Side-chain choices for a minibinder against dynein light chain Tctex-type 1

A cysteine lies near the middle of a long strand in dynein light chain Tctex-type 1 from Neognathae, with a helix on one side and more sheet on the other. This is the site considered here for an 83-residue minibinder. All structures and effects on binding are computed predictions, and none is measured.

Target sequence: MEDFHPHNDEMIFNADEAHNIVKECIESVLGKADYNHNKVNQWTAAIVEQSLTHLVKLGKTYKYIVTCAVMQRSGAGLHTASSCFWDTTTDGTCTVRWENRTMNCIVNVFAVAIIL

Starting binder: MSEKELKEATELAKQREIEAMNEILAKDGIRVKDIELELEEMKDKNGEPWMYKATMVDIIFEEGQSADPSMNMYFFDGKKPHN

A model of the two together, with the target as the first chain:
């Protein structure tokens, strides 16, 4: 989502809303955690499930594909950050990159509009 | 979604995940060449394809490298079966 615009078309994927949903889910699961190899499968599953639960509430006409990877950092990671790349040519995608001092989390959301 | 659309979306998701992982891992001198996914199609009560669960079964690194990233990938056809 560009700047704020009225939403008059249910077929437009709003990457800004998706990004905020995913970011909040990542923060909920990982926000205070340090990397732990034995927990990563639990964490990625929780992030994906929570993200999908909230994403389906945005638009009833989308199919979502959500992927999540959590990886250990092996360097001087200094900050928490997130970003979103929006690609309207593929029916809407959002890549959320998140990090803290010990790990990186990458979530991709692919939204495909279901027309009718 | 159609089988063709699913295959294309899966390949796109795979390539973007590899690219994002490599942007992070480059500073460690590590490069992911490929990932292998196992897909499971799930159907709603009407027998219609509803979602796909993707499990990463392998990460393929460049020769002579090792890393311990863990991840799960899930492909969901996010339409609720009933509301």

Substitutions are always in the binder, and each design is compared with the parent, the best design so far.

1. Ala9Tyr with Tyr74Ala is expected to enhance affinity. The starting binder has no reliable placement, but now Tyr9 rests against target Ile65 and Val112, while Ala74 meets target Val48 and pairs its backbone with target Val66. A small side chain may let the strands approach, although either substitution could be responsible. This design becomes the parent.

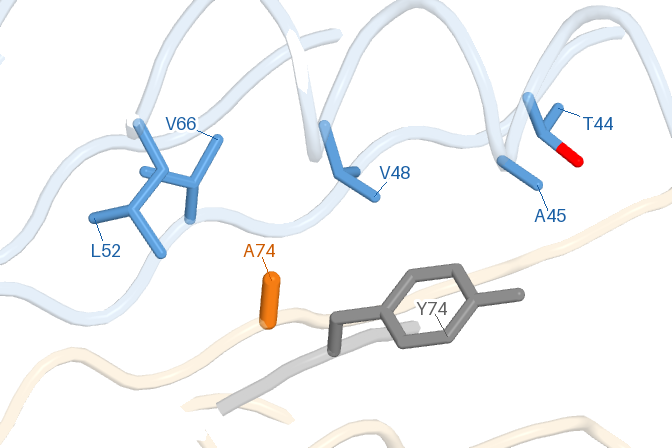
Tyr74Ala, with the old side chain in gray, the new one in orange, and target residues including Val48 and Val66 in blue. Dashes in these pictures mark polar contacts in a single prediction; a bond that most other predictions lack is treated as absent in the text.

2. Met71Trp with Ala74Tyr is computed to be unfavorable. In the parent, binder Met71 touches target Thr67 and Ala74 sits against target Val48. With both enlarged, the binder cannot be placed confidently, perhaps because its strand is crowded. The parent stays.

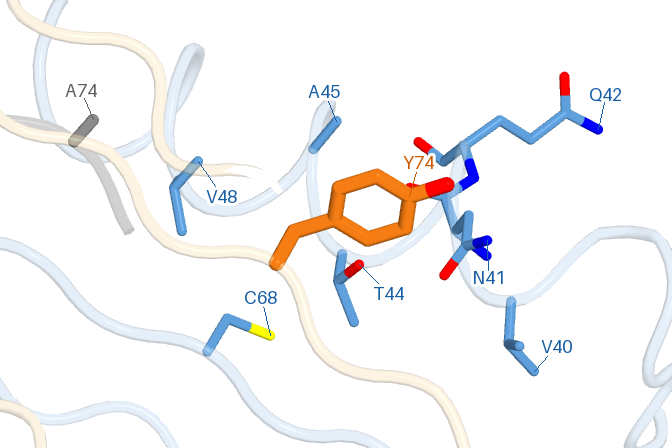
Ala74Tyr overlaid on the parent's pose, near target Thr44, Ala45 and Val48.

3. With Leu25Lys and Asp68Leu, predicted affinity decreases. Lys25 keeps the contact with target Met71 and adds a hydrogen bond to the backbone of target Gln72. Leu68 retains a backbone bond to target Tyr35 but loses the aspartate's side-chain bonds to target Tyr35 and His37, a plausible cost. Binder Met21 and Asn72 also lose some packing.

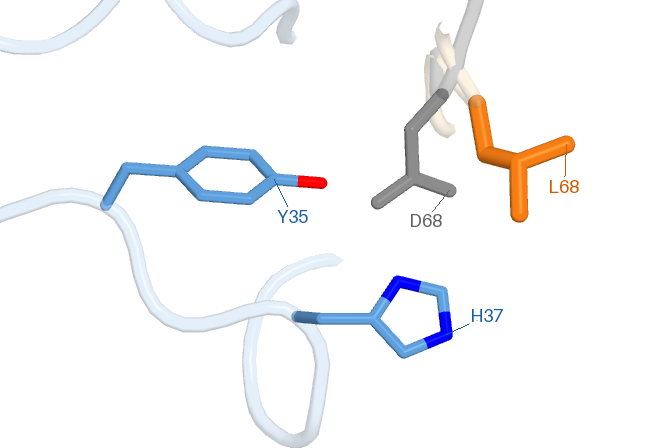
Asp68Leu beside target Tyr35 and His37.

4. Tyr9Ala with Ser70Asp is expected to reduce affinity. The binder adopts a different pose, with Ala9 on target Phe110 instead of Ile65 and Val112. The parent's Ser70 hydrogen-bonds to target Asn41 and Thr44 and pairs with the backbone of target Val70, whereas Asp70 finds no stable partner. Either loss could matter.

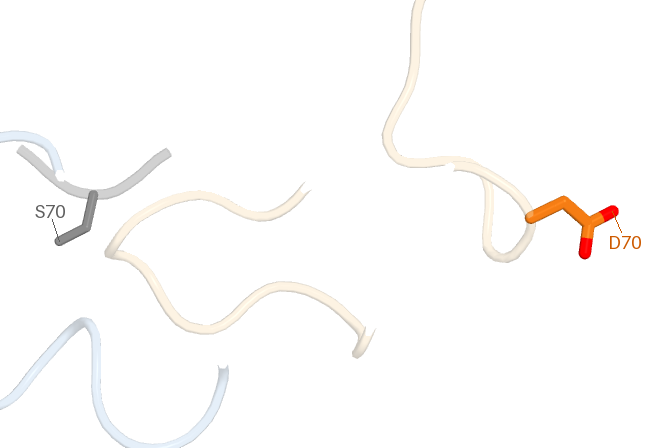
Ser70Asp, with the parent overlaid on the new pose and no target residue close enough to draw.

5. For Asn72Ile with Gly78Tyr, predicted affinity decreases sharply, and no dependable pose remains. The parent's Asn72 hydrogen-bonds to target Thr44 and the backbone of target Asn41, which an isoleucine side chain cannot do. Gly78 only grazes target Tyr62, Lys63 and Ile114, but a ring there might strain the binder's loop.

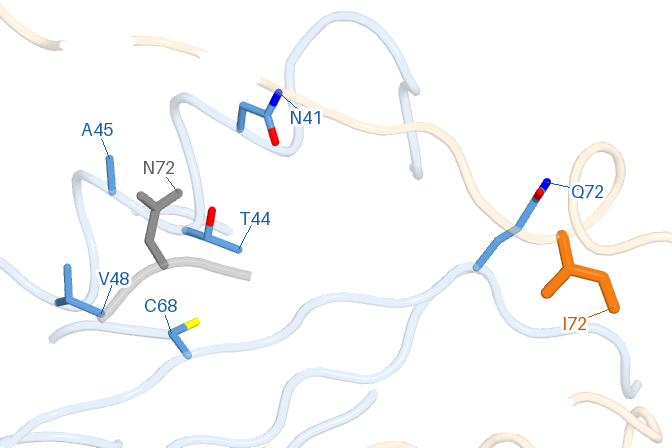
Asn72Ile overlaid on the parent's pose, near target Asn41, Thr44 and Cys68.

6. Glu17Leu with Asp68Tyr is computed to be unfavorable. Leu17 lies against target Ala69 and Ile106, giving up the glutamate's hydrogen bonds to target Thr67, Asn108 and the Ala69 backbone. Tyr68 loses hold of target Tyr35 and His37, and the pose shifts. Hydrophobic contact seems a poor replacement for these polar links.

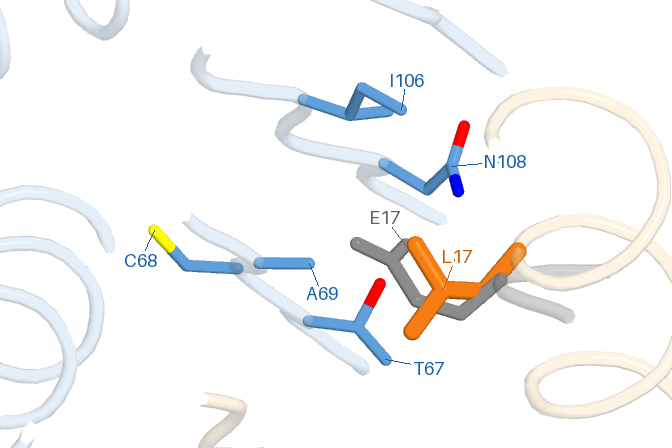
Glu17Leu among target Thr67, Ala69, Ile106 and Asn108.

7. Glu23Trp with Met71Trp is expected to reduce affinity. Trp23 trades a salt bridge with target Arg97 for packing against target Phe85 and Arg97, and Trp71 spreads from target Thr67 onto Cys68 and Ala69. Binder Lys27 gains a salt bridge to target Glu99, while binder Glu5 loses one to target Lys63. The added contacts apparently do not repay those disrupted.

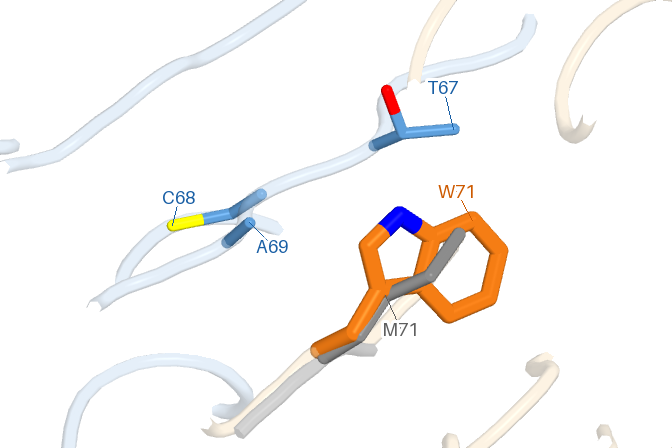
Met71Trp beside target Thr67, Cys68 and Ala69.

8. Glu17Ala with Ser70Asp is computed to be strongly unfavorable, and the binder's placement becomes uncertain. Alanine cannot reproduce the glutamate's bonds to target Thr67 and Asn108, and Asp70 brings a charge where serine fits against target Val40, Asn41 and Thr44. Both designs containing Asp70 fare worse, though neither tests it alone.

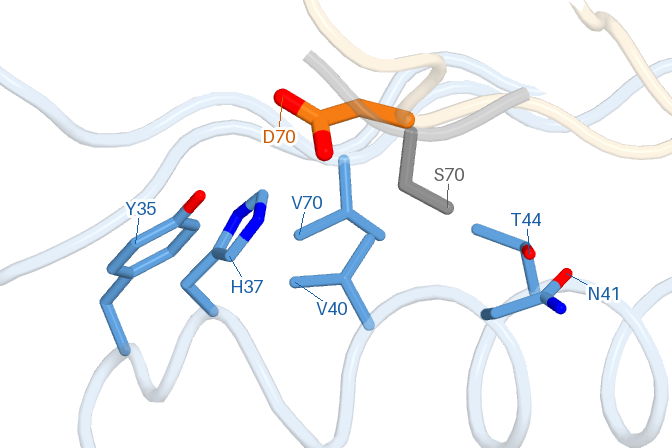
Ser70Asp with target Val40, Asn41, Thr44 and Val70.

9. Asn72Tyr with Ala74Lys is expected to reduce affinity greatly. The parent's residues both touch target Val48 while their backbones pair with target Cys68 and Val66, respectively. The variant has no trustworthy pose, possibly because long side chains facing the target helix push the strands apart.

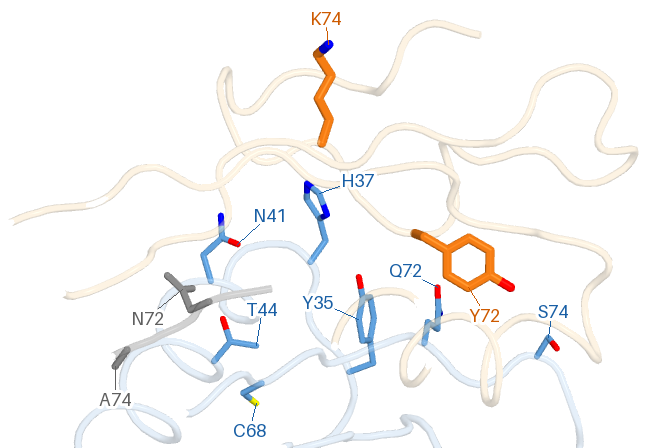
Asn72Tyr and Ala74Lys overlaid on the parent's pose, with target Asn41, Thr44 and Cys68 among the residues drawn.

10. With Asp68Pro and Asn72Ser, predicted affinity decreases, again without a well-defined pose. Proline lacks the carboxylate that engages target Tyr35 and His37. Serine is polar but may be too short to replace the asparagine against target Asn41 and Thr44.

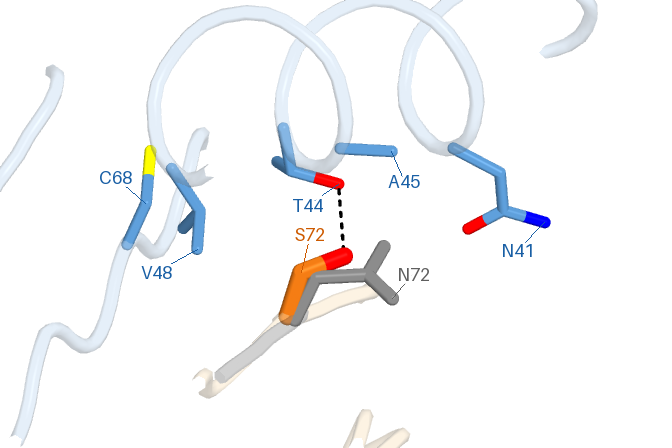
Asn72Ser with target Asn41, Thr44, Ala45 and Val48.

11. Met71Leu with Asn72Leu is computed to be unfavorable. Leu71 leaves target Thr67 and only brushes target Gln72, while Leu72 makes no lasting contact. The pose shifts, pairing binder Tyr52 with the backbone of target Tyr64 but costing contacts from binder Glu5, Tyr9 and Glu17. Leucine is close to asparagine in size, so the missing amide may matter.

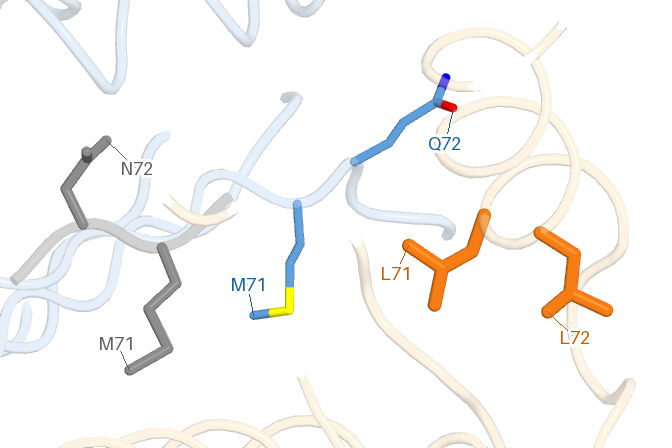
Asn72Leu and Met71Leu near target Met71 and Gln72, with the parent overlaid on the new pose.

12. Ala13Gly with Phe75Ile is expected to enhance affinity greatly. Ala13 rests on target Phe110, whereas Gly13 only skims it, and Ile75 keeps the phenylalanine's contact with target Ile65. Binder Tyr9 now also reaches target Lys63, and binder Glu17 reaches target Ile106. Glycine may let the helix settle, and isoleucine generally suits strands, but the contacts do not explain so large a gain. Both substitutions carry forward.

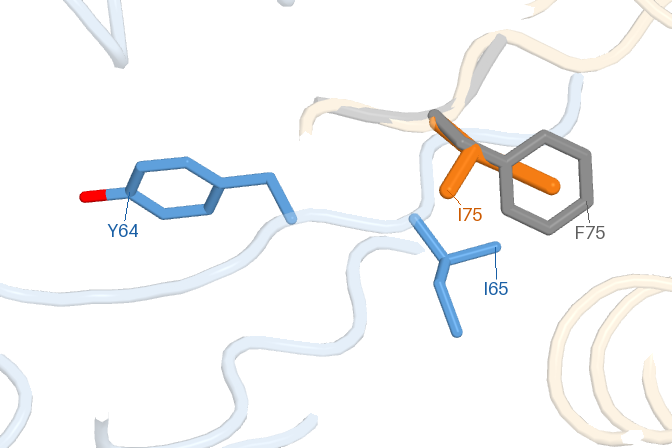
Phe75Ile beside target Tyr64 and Ile65.

13. For Met21Ala with Phe76Val, predicted affinity decreases steeply, and the binder has no reliable placement. In the parent, Met21 covers target Ala69 and Met71, and Phe76 nestles among target Leu52, Val56 and Tyr64. Shortening both probably leaves these hydrophobic patches underfilled.

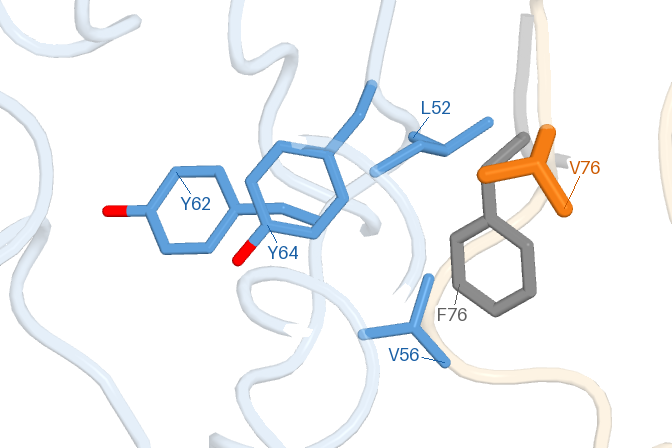
Phe76Val with target Leu52, Val56, Tyr62 and Tyr64.

14. With Arg16Ser and Pro69Ile, predicted affinity increases. Ser16 keeps the arginine's contact with target Phe110 but drops target Asn108. Ile69 packs against target Met71, which proline hardly reaches, and binder Asp68 gains a backbone pairing with target Gln72. Removing proline may let the strand pairing extend, though that change is not isolated. This design becomes the parent.

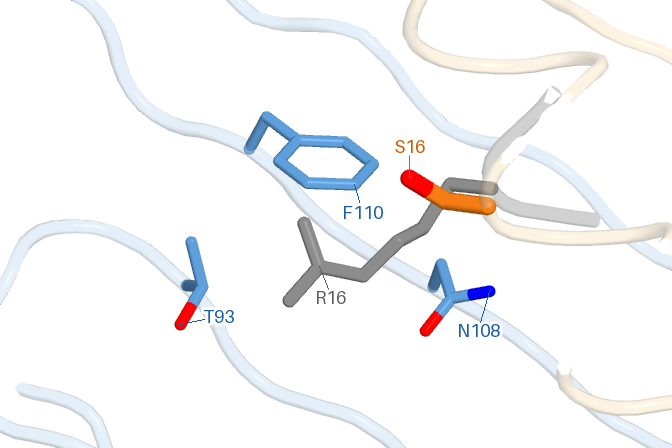
Arg16Ser near target Thr93, Asn108 and Phe110.

15. Met73Asn with Gly78Asp is computed to be strongly unfavorable. Met73 spans target Ile65 and Thr67, but Asn73 reaches only Thr67, and binder Met71 loses its own contact with that threonine. Asp78 remains peripheral, near target Ile114. Lost hydrophobic cover is a likely cause, although the loop may also need glycine's flexibility.

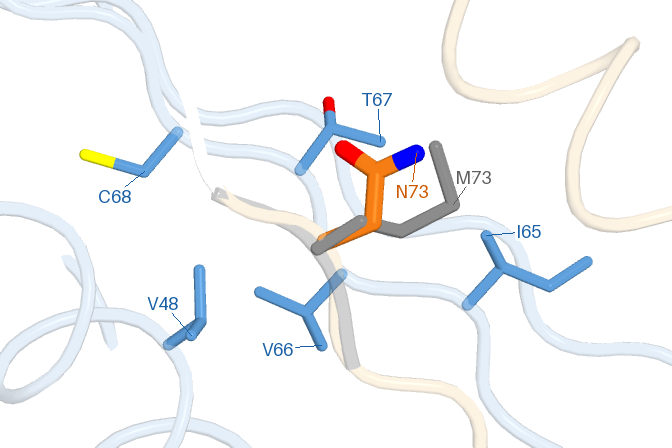
Met73Asn beside target Ile65, Val66 and Thr67.

16. Ser70Phe with Met73His is expected to reduce affinity. Phe70 preserves the serine's packing and backbone pairing but loses its hydrogen bonds to target Asn41 and Thr44. His73, like Asn73, gives up target Ile65, and binder Met71 again comes off target Thr67. Both substitutions may contribute.

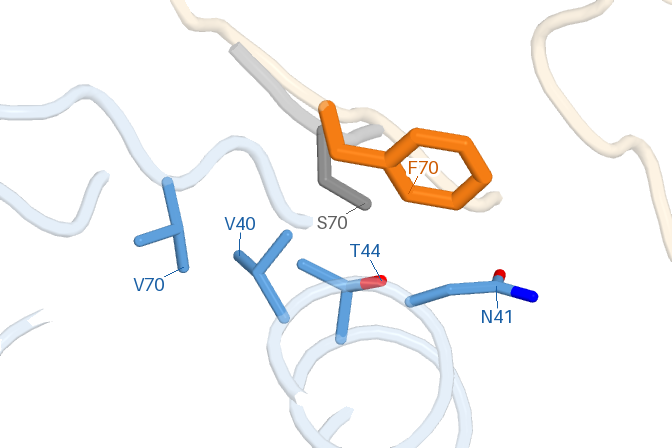
Ser70Phe among target Val40, Asn41, Thr44 and Val70.

17. Ile69Ala with Phe76Tyr leaves predicted affinity about the same. Ala69 still touches target Met71 and adds a backbone hydrogen bond to target Tyr35. Tyr76 keeps the phenylalanine's contacts with target Leu52, Val56 and Tyr64, suggesting that either ring fits. The parent is retained.

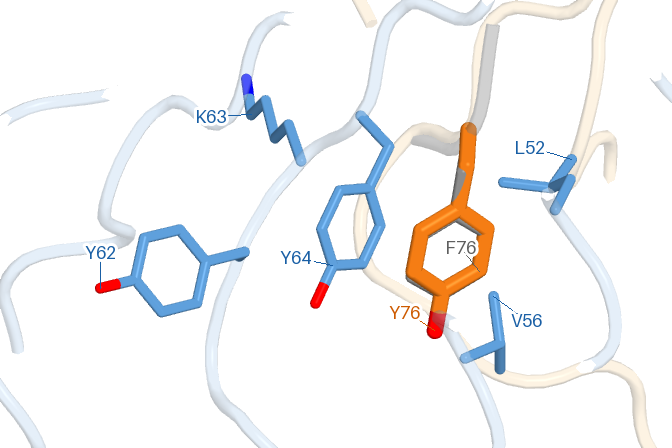
Phe76Tyr with target Leu52, Val56 and Tyr64.

18. Glu23Gln with Asp77Leu is computed to be roughly neutral. Gln23 replaces the salt bridge to target Arg97 with a hydrogen bond, so a charge may be optional there. Leu77, like the aspartate, only grazes the target. Binder Met1 gains contact with target Lys63, while binder Asn72 and Ala74 lose target Val48. Neither substitution is kept.

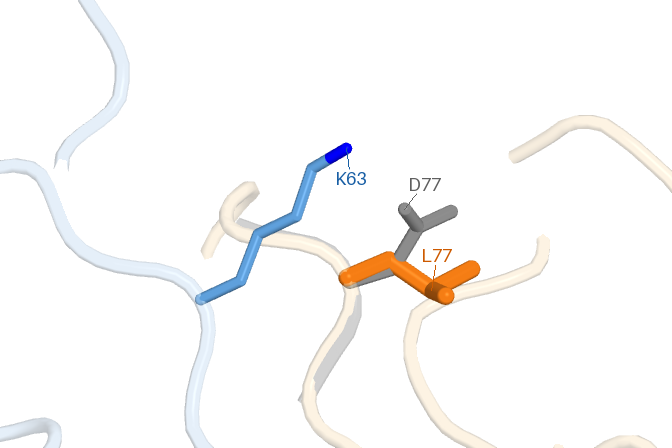
Asp77Leu near target Lys63.

The best of the series is design 14, which carries Ala9Tyr, Ala13Gly, Arg16Ser, Pro69Ile, Tyr74Ala and Phe75Ile. Its predicted affinity is far above that of the start, and its interface is modelled with confidence.

Final binder: MSEKELKEYTELGKQSEIEAMNEILAKDGIRVKDIELELEEMKDKNGEPWMYKATMVDIIFEEGQSADISMNMAIFDGKKPHN

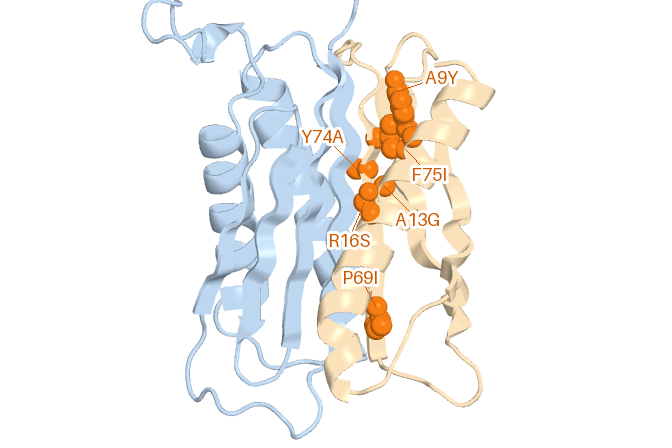
The final complex, with the target in pale blue, the binder in pale orange, and side chains that differ from the start as orange spheres.

The predictions favor a binder strand that extends the target's sheet, with binder positions 68, 70, 72, 74 and 76 pairing with the backbones of target Gln72, Val70, Cys68, Val66 and Tyr64. Since substitutions come in pairs, individual preferences are inferences. The strand's first half is best polar, with Asp68 for target Tyr35 and His37, and Ser70 and Asn72 against the target helix around Thr44. Next come a small Ala74 against target Val48 and an aromatic Phe76 or Tyr76 against target Leu52 and Val56. Between these, binder Ile69 or Ala69, Met71, Met73 and Ile75 give nonpolar cover to target Met71, Thr67 and Ile65.

On the binder's helix, the predictions favor Tyr9 over target Ile65 and Val112, small residues at 13 and 16 near target Phe110, Glu17 bonding to target Thr67 and Asn108, Met21 over target Ala69 and Met71, and a polar partner at 23 for target Arg97. They argue against bulk at binder position 74, tryptophan at 71, replacing the hydrogen-bonding side chains at 17, 68, 70 and 72, polar residues at 73, and trimming 21 and 76 together.